Questions and answers on a designed binder for a cohesin domain from Geobacter pickeringii

How does a small helical protein hold on to a surface that is greasy in the middle, polar at the edges and short of side chains in places? That is the problem posed by this site on the cohesin domain-containing protein from Geobacter pickeringii. Cohesin domains are best known for binding dockerin domains. No one has measured binding here: the structures and the outcomes alike come from a model's predictions.

The target sequence is: MLGWAALALGACGGGGGNGTPAAPAQAPPTSQAPSGPAVELAALSGSAYVLAGHALKNVGGMQVDIAYDPAKLANPRVTQGAMVTGGAFVVNTNLAGEVRIALVTSPPLAGDGTLATLSFDQAAGTTGGIMSVAVSVYDQNGAVLPISIIPPTP
The starting binder, a minibinder of 90 residues, is: NKNIFKLIALVLEQLIEEFDLDLDELEEALETDMREVIKFLRKVIGKAPKELRESVENLIEMLEPFADDEEDFQEFKEFMEKVVERYRKR

The two are predicted to dock like this:
């Protein structure tokens, strides 16, 4: 009488061995597999964007520099994302064409979430305007962590 | 040693740049001790827009464990002196 079908299947981490650390040797140092840690600037609609973290591990601090075309985008507005709860989050928009974000967190960031939201005023008759995204990521000791950067699609 | 102070200094640098903080007062605090730096940050809370107050409070909380350790203060001061030097050389 073996009538009880065990749920033993649900714990199958089996195939993956997506254990972690030893990031696959095949990837170049500056790019990571989709399952590795990443920071993405995603377009939502029009002139609104989300800065998202993906598969983050032990992130104690971050610097983000977003370059934009000031002929297309103006008046950047940045809101701290829910992922940065309990952290310090500071934005500098004093230089036209640049949004700078610095954050430090305790406890360190892990997993997936929204780091920030950004919105702009879009110049009439234009679309887009994000030119580049640079991100530096650090552990709680200030050591540099590898990270993939996913820019917005045009 | 632990470089949480590097991360805190990065955030403070952006605060200085964004909000025109009193560098003379900050520099005086850095020549004294960590408790004077924390007192300076509490003044910043009183002037800060609401959206920044929580961040400055969290910076204070991150510094409090080190407030009475002279060695920790000297490590923090080293990072902050680089921030101040960038501003003074302009």
């Amino acid at each position: 009488m073996l009538g009880w079908a065990a749920l033993a299947l649900g714990a199958c981490g089996g195939g993956g061995g997506n254990g972690t650390p030893a990031a696959p040797a095949q990837a170049p140092p500056t790019s990571q597999a989709p399952s590795g840690p990443a920071v993405e600037l995603a377009a939502l609609s029009g002139s609104a964007y989300v800065l998202a973290g993906h598969a983050l591990k032990n992130v104690g601090g971050m610097q983000v520099d977003i370059a934009y075309d000031p002929a297309k985008l103006a008046n950047p507005r940045v809101t701290q994302g829910a992922m940065v709860t309990g952290g310090a989050f500071v934005v500098n928009t004093n230089l036209a064409g640049e949004v700078r974000i610095a954050l430090v967190t305790s406890p360190p960031l892990a997993g997936d979430g929204t780091l920030a939201t950004l919105s702009f005023d879009q110049a009439a008759g234009t679309t887009g305007g994000i030119m580049s995204v640079a991100v530096s990521v650090y552990d709680q000791n200030g050591a540099v962590l590898p990270i993939s950067i996913i820019p917005p699609t045009p | 040693n632990k470089n949480i102070f590097k991360l805190i200094a990065l955030v403070l640098e952006q605060l200085i740049e964004e909000f025109d903080l009193d560098l003379d007062e900050l520099e005086e605090a850095l020549e004294t001790d960590m408790r004077e730096v924390i007192k300076f940050l509490r003044k910043v809370i009183g002037k800060a827009p609401k959206e920044l107050r929580e961040s400055v409070e969290n910076l204070i909380e991150m510094l409090e464990p080190f407030a009475d350790d002279e060695e920790d203060f000297q490590e923090f001061k080293e990072f902050m002196e680089k921030v101040v030097e960038r501003y003074r050389k302009r």

What does each side bring? The target offers a nonpolar patch around Val90, Ala102 and Val104, polar or charged neighbors in Asn92, Asn94 and Arg100, and a loop, Asp139 to Gly142, beside the glycines Gly60 and Gly61. The binder lays its first helix across the strands, with the loop before it near the target's Asn141 and its fourth helix near the target's Ala88 and Phe89. Each variant below is compared with the parent sequence, meaning the best design up to that point.

Should I prioritize Ile4Pro when choosing which binders to make? Yes, prioritize it; predicted binding rises, and the mutation is carried forward. Residue 4 sits in the binder's first loop. Ile4 makes only slight contact with the target's Val104 and Gln140, and Pro4 keeps just a light touch on Gln140. Nearby, binder Asn3 now uses its backbone to hydrogen-bond Asn141, and Lys6 gains contact with Gly142. Proline is rigid, so it may help by steadying the loop.

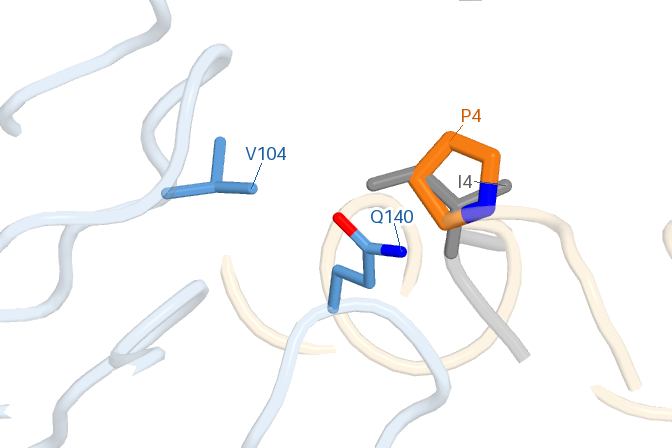
Ile4Pro in close-up, with the old side chain gray, the new one orange, and the target's Val104 and Gln140 blue. Here and below, any dashes link polar atoms that lie close in one sampled model; the text counts only contacts that most of the models share.

Is the Lys2Asn/Glu18Ile/Glu36Ala variant a weaker or stronger partner for the target? Stronger, it appears from the model, and all three mutations join the parent sequence. In the first loop, Lys2 hardly meets the target, while Asn2 hydrogen-bonds Asn141. On helix 1, Glu18 gives up a hydrogen bond to Asn94, and Ile18 rests against Asn92. Residue 36, on helix 3, has no steady target contact either way. Binder Gln14 and Glu17 both now hydrogen-bond Asn92. Removing the negative charge of Glu18 may suit its surroundings, but the three effects cannot be separated.

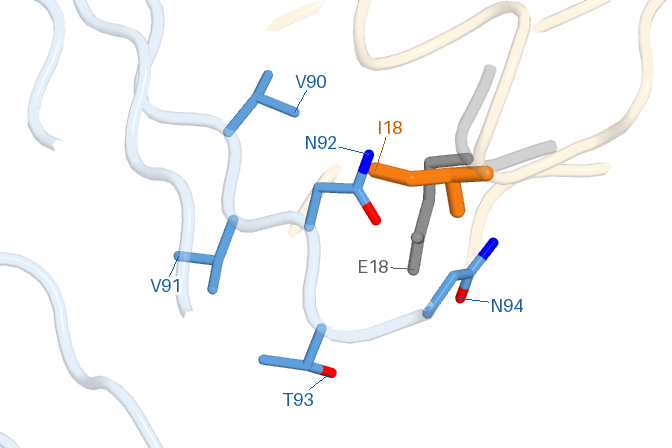
Glu18Ile in close-up, with the target's Val90, Val91, Asn92, Thr93 and Asn94.

If you tried Asn3Tyr in the binder, what outcome for binding would you anticipate? A decline, by the prediction, so Asn3 stays. Before the change, the backbone of this loop residue hydrogen-bonds the target's Asn141. Tyr3 loses that bond and only grazes Ser106 and Gln140, while neighboring Asn2 no longer rests against Asn141. The likely reason is size: a large aromatic ring may not fit here without shifting the loop.

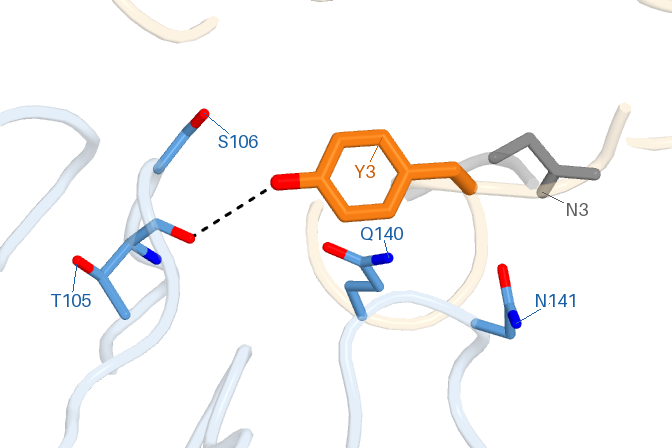
Asn3Tyr in close-up, with the target's Thr105, Ser106, Gln140 and Asn141.

Would you please tell me where the Asn3Thr/Leu15Pro/Leu52Ala variant stands relative to the parent sequence in terms of binding the target? Far behind it, the model predicts, and none of the three is kept. Thr3 loses the backbone hydrogen bond to Asn141. Pro15, on helix 1, still touches the target's Val90, but Ala52, on helix 4, loses the contact Leu52 made with that same valine. Proline within a helix usually disrupts it, which may weigh heavily here, though no single mutation can be blamed.

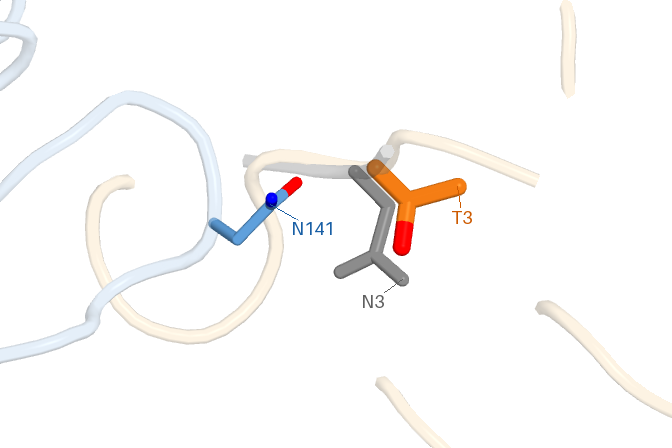
Asn3Thr in close-up, with the target's Asn141.

We would like to know, if possible, whether the Asn1Ser/Leu15Val variant should be considered a downgrade from the parent sequence. No, an upgrade in predicted binding, and both mutations are carried forward. Residue 1, at the start of the loop, touches Asn141 only lightly before and after. On helix 1, Val15 stays against the target's Val90, as Leu15 did, and binder Leu10 regains contact with Gln63. The smaller valine may simply fit better, but these contacts do not settle which mutation helps.

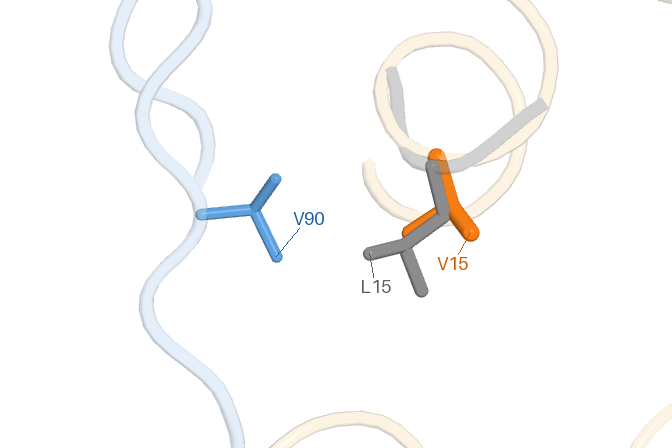
Leu15Val in close-up, with the target's Val90.

Should I prioritize Leu7Gly/Leu52Tyr/Ser55Ala when choosing which binders to make? No particular reason; predicted binding is about unchanged, and the parent sequence stands. Helix 1's Leu7 covers Gly60, Gly61, Val104, Tyr138, Gln140 and Gly142 on the target, and Gly7 gives up nearly all of that. On helix 4, Ala55 loses Ser55's hydrogen bond to the backbone of Phe89. Tyr52, however, keeps touching Val90 and adds a hydrogen bond to the backbone of Val91. That gain may offset some of the losses.

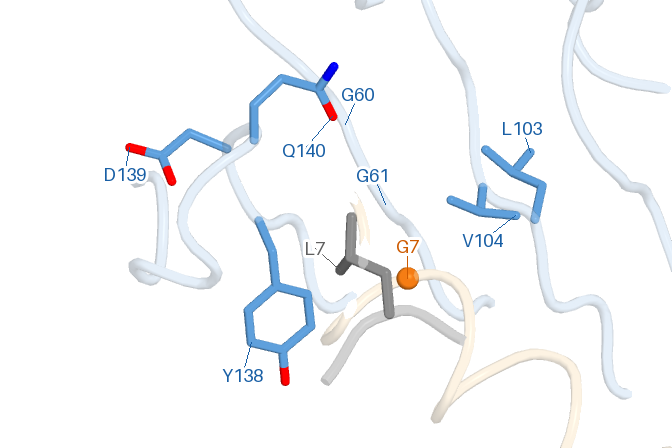
Leu7Gly in close-up, with the target's Gly60, Gly61, Leu103, Val104, Tyr138, Asp139 and Gln140.

Is the Val15Leu/Ser55Ala/Met62Ile variant a weaker or stronger partner for the target? Much weaker, it appears from the prediction, so the parent sequence is retained. Leu15 still meets the target's Val90, and Ile62, on helix 4, still meets Val104. Ala55 cannot make Ser55's hydrogen bond to the backbone of Phe89, and binder Leu52 loses its contact with Val90. The missing hydroxyl may contribute, but the three mutations arrive together and their shares are unknown.

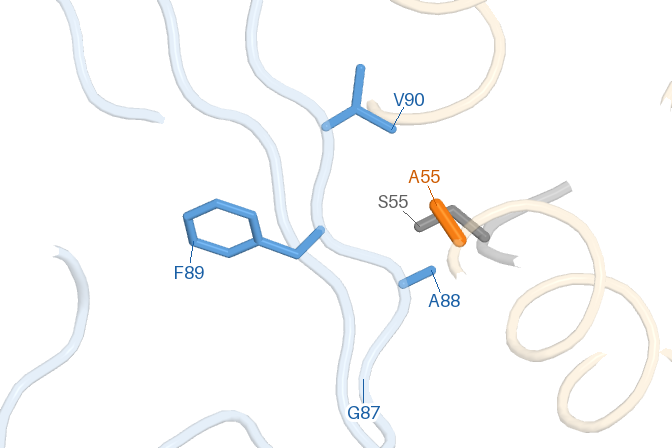
Ser55Ala in close-up, with the target's Gly87, Ala88, Phe89 and Val90.

If you tried Asn3Tyr/Glu75Arg in the binder, what outcome for binding would you anticipate? A steep decline, according to the model; neither mutation is adopted. Tyr3 now lies against the target's Gln140 but loses the backbone hydrogen bond to Asn141, and Asn2's hydrogen bond to Asn141 goes too. Residue 75, on helix 5, has no steady target contact in either form. Tyrosine's bulk may again disturb the loop, though this pairing does not show how much each mutation costs.

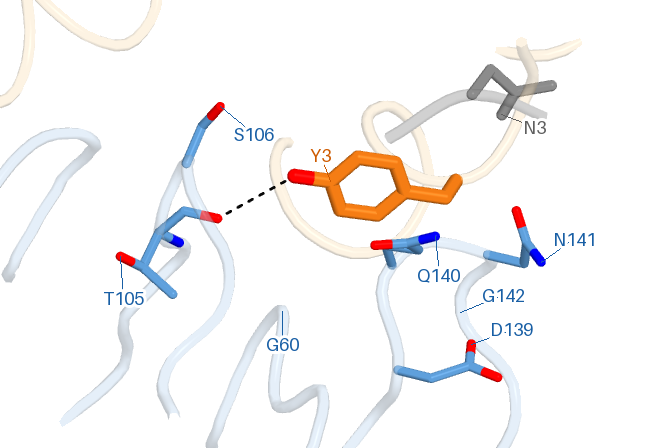
Asn3Tyr in close-up, with the target's Gly60, Thr105, Ser106, Asp139, Gln140, Asn141 and Gly142.

Would you please tell me where the Ser1Tyr/Gln14Asp/Ser55Ile variant stands relative to the parent sequence in terms of binding the target? Far behind the reference, by prediction, and it is set aside. Tyr1 touches Asn141 as lightly as Ser1. On helix 1, Asp14 keeps the hydrogen bond to Asn92 and gains a salt bridge with the target's Arg100. Ile55 meets Val90 but loses the hydrogen bond to the backbone of Phe89. Isoleucine cannot hydrogen-bond through its side chain, a possible part of the cost that the new salt bridge evidently does not repay.

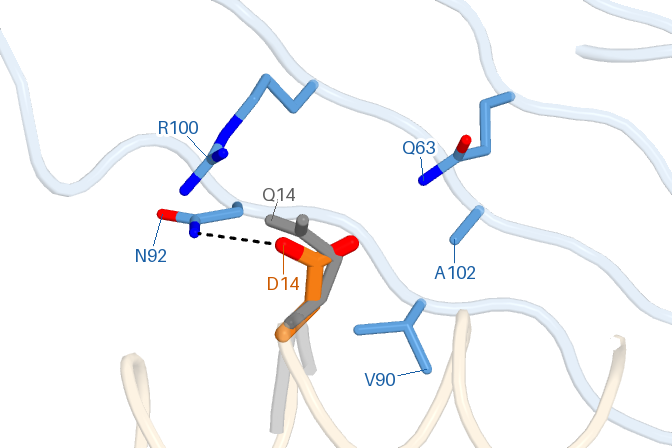
Gln14Asp in close-up, with the target's Gln63, Val90, Asn92, Arg100 and Ala102.

We would like to know, if possible, whether the Ser1Asn/Asn3Tyr/Leu7Gly variant should be considered a downgrade from the parent sequence. Yes, a downgrade in predicted binding, and the parent sequence remains. Asn1 behaves much like Ser1. Tyr3 trades its backbone hydrogen bond to Asn141 for one with the backbone of Gln140. Gly7 gives up Leu7's broad contact with the target's glycines, Val104 and Tyr138. Glycine has no side chain to cover a nonpolar surface, which may matter here, but the mutations are not tested apart.

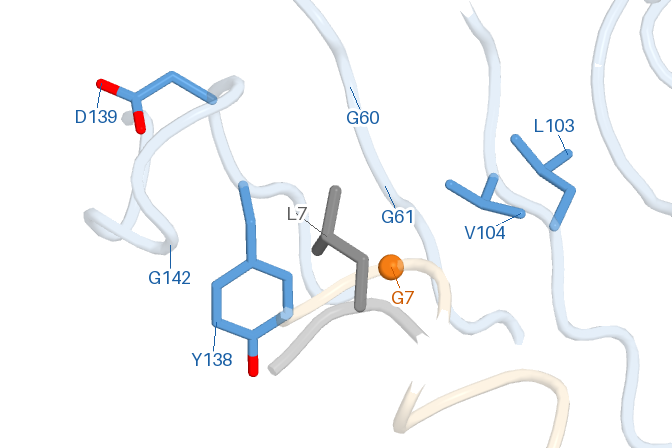
Leu7Gly in close-up, with the target's Gly60, Gly61, Leu103, Val104, Tyr138, Asp139 and Gly142.

Should I prioritize Glu75Arg when choosing which binders to make? No, deprioritize it; predicted binding falls, and Glu75 is kept. This helix 5 residue has no steady contact with the target before or after the change. The one difference at the interface is the loss of binder Asn2's hydrogen bond to Asn141. Reversing the charge might affect the binder itself, but the contacts do not explain the result.

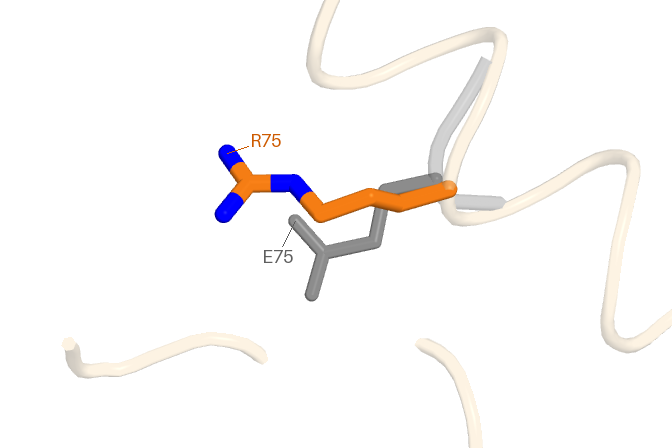
Glu75Arg in close-up, with no target residue near enough to be drawn.

Is the Leu7Phe/Leu10Asn/Met62Asp variant a weaker or stronger partner for the target? Much weaker, it appears from the model, and the parent sequence holds. The binder also settles differently on the target. Phe7 moves to Ala88, Val104, Thr105 and Ser106. Asn10, also on helix 1, loses Leu10's contacts with Gln63 and Tyr138, and Asp62 loses Met62's contact with Val104. Placing polar or charged groups where nonpolar ones had been is a plausible cause, shared among the mutations.

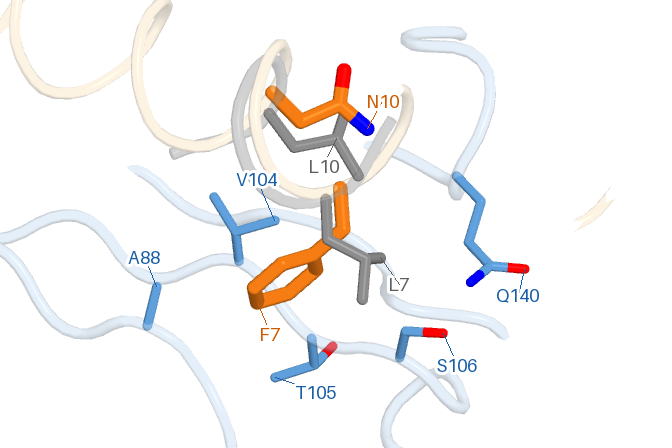
Leu7Phe and Leu10Asn in close-up, the old binder laid onto the new pose, with the target's Ala88, Val104, Thr105, Ser106 and Gln140.

If you tried Ile8Val/Met62Ile in the binder, what outcome for binding would you anticipate? A decline, the prediction says, so both original residues stay. Residue 8, on helix 1, has no steady target contact as isoleucine or valine. Ile62 still reaches the target's Val104, as Met62 did. The recorded loss is elsewhere, where binder Leu10 no longer touches Gln63. Both changes are mild swaps between nonpolar side chains, and the contacts give little explanation for the drop.

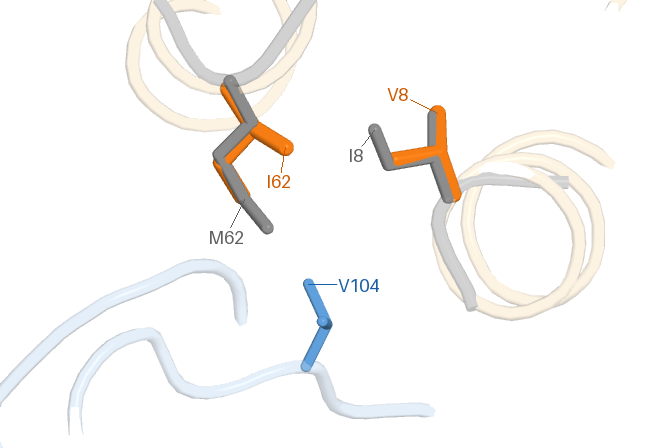
Met62Ile and Ile8Val in close-up, with the target's Val104.

Would you please tell me where the Asn3Tyr/Met62Ile variant stands relative to the parent sequence in terms of binding the target? Far behind it in the model, and neither mutation is taken up. Tyr3 loses the backbone hydrogen bond to Asn141 and only brushes Ser106 and Gln140. Ile62 loses Val104 and is left with a faint touch on Gly87. Binder Leu7 also parts from Gln140 and Gly142. The bulky tyrosine may push the loop away, but the damage cannot be divided between the two.

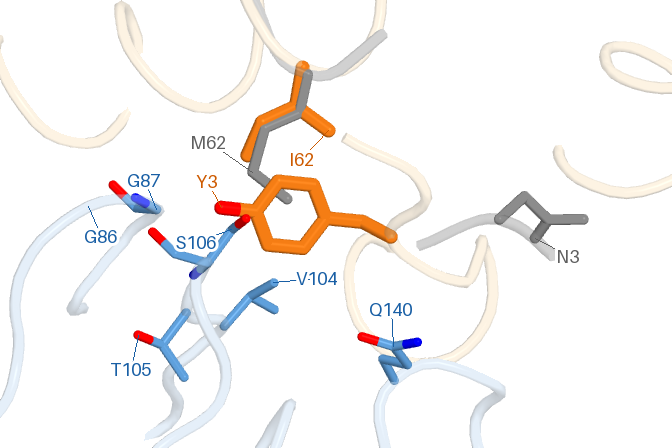
Asn3Tyr and Met62Ile in close-up, the old binder laid onto the new pose, with the target's Gly86, Gly87, Val104, Thr105, Ser106 and Gln140.

We would like to know, if possible, whether the Ser1Asp/Arg90Tyr variant should be considered a downgrade from the parent sequence. Yes, a downgrade by prediction, and the parent sequence is unchanged. Asp1 touches Asn141 as slightly as Ser1 does. Arg90, at the binder's far end, lies close to the target's Arg100, and Tyr90 has no steady contact. Removing two like charges from each other's neighborhood would ordinarily be expected to help, so the contacts leave this result unexplained.

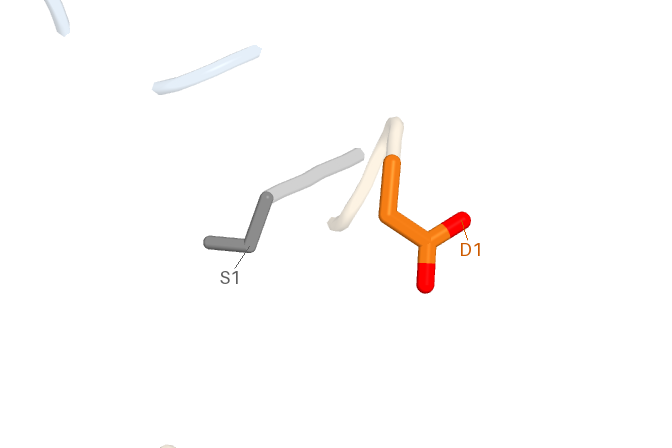
Ser1Asp in close-up, the old binder laid onto the new pose, with no target residue near enough to be drawn.

Should I prioritize Asn3Tyr/Ser55Ala when choosing which binders to make? No, deprioritize it; predicted binding falls sharply, and the parent sequence stays. Tyr3 loses the backbone hydrogen bond to Asn141, and Asn2's hydrogen bond to that residue disappears as well. On helix 4, Ala55 loses the hydrogen bond to the backbone of Phe89 and most of the contact with Ala88. Lost polar contacts at both ends of the interface may add up, though their separate costs are not known.

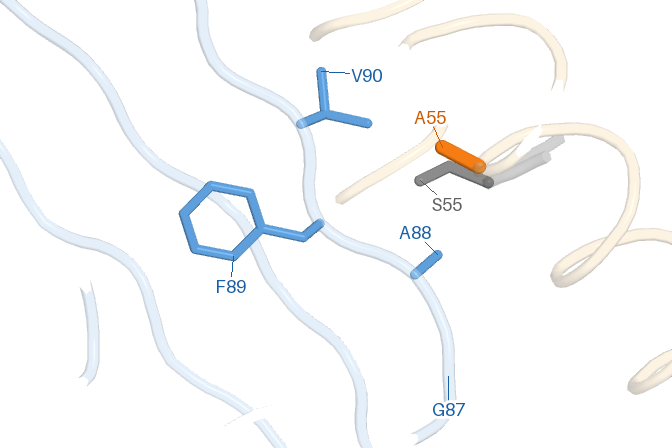
Ser55Ala in close-up, with the target's Gly87, Ala88, Phe89 and Val90.

Is the Lys6Tyr/Gln14Asp/Ile18Lys variant a weaker or stronger partner for the target? Much weaker, it appears from the prediction, and none of these helix 1 mutations is kept. Tyr6 still lies against Tyr138 and Gly142 but loses Lys6's hydrogen bond to the backbone of Gly142. Asp14 gains a salt bridge with Arg100 and loses the hydrogen bond to Asn92. Lys18 hydrogen-bonds the backbone of Val91 but gives up Ile18's contact with Asn92 and its backbone hydrogen bond to Asn94. The new polar contacts may not make up for those lost.

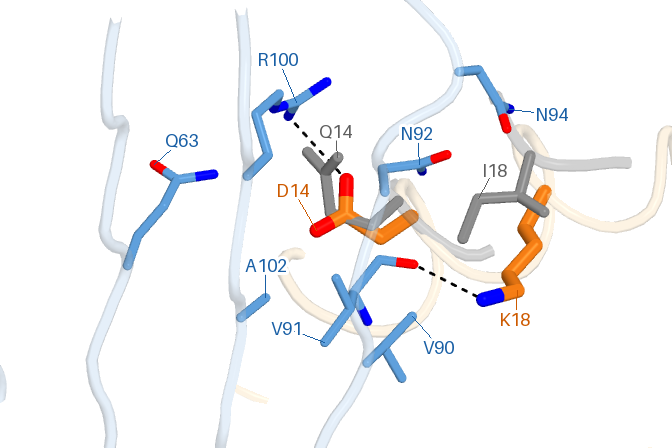
Gln14Asp and Ile18Lys in close-up, with the target's Gln63, Val90, Val91, Asn92, Asn94, Arg100 and Ala102.

Which design is the best overall? It is the parent sequence that has stood since Asn1Ser/Leu15Val, which also carries Lys2Asn, Ile4Pro, Glu18Ile and Glu36Ala. It is predicted to bind far better than the starting binder.

The final binder sequence is: SNNPFKLIALVLEQVIEIFDLDLDELEEALETDMRAVIKFLRKVIGKAPKELRESVENLIEMLEPFADDEEDFQEFKEFMEKVVERYRKR

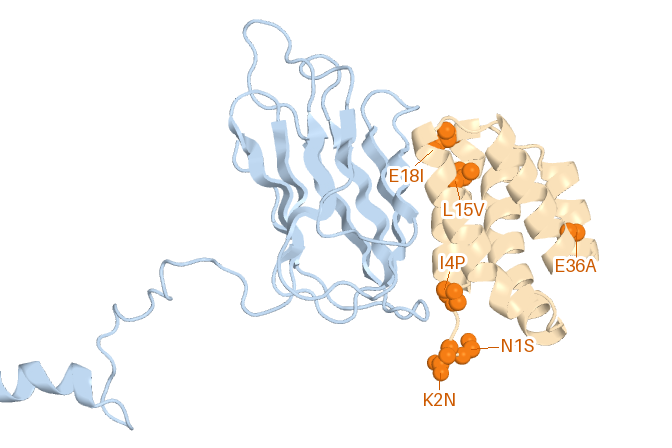
The whole final complex, target pale blue and binder pale orange, with the side chains that differ from the start as orange spheres.

What, then, does this target want from a binder? At the loop end, the predictions favor Asn2 and Asn3 facing the target's Asn141, with Pro4 behind them. Pro4 helps on its own. Tyr3 hurts on its own and appears only in losing company elsewhere, so a bulky ring there is best avoided.

Along helix 1, they favor nonpolar side chains at 7, 10, 11 and 15 over the glycines, Val104 and Val90. Valine looks preferable to leucine at 15, though both comparisons include other mutations. Leu7 is less certain, since glycine there is once tolerated alongside Tyr52. Gln14, beside Asn92 and Arg100, looks safer than aspartate, whose salt bridge comes only with large predicted losses, and Ile18 looks safer than lysine, again in mixed variants.

On helix 4, they favor a small hydroxyl side chain at 55 for the backbone of Phe89, and Met62 against Val104. Replacements at either position never bring a gain, but they are never tested alone. Finally, Glu75 is a reminder to be careful away from the interface: reversing its charge lowers predicted binding without any direct contact to explain it.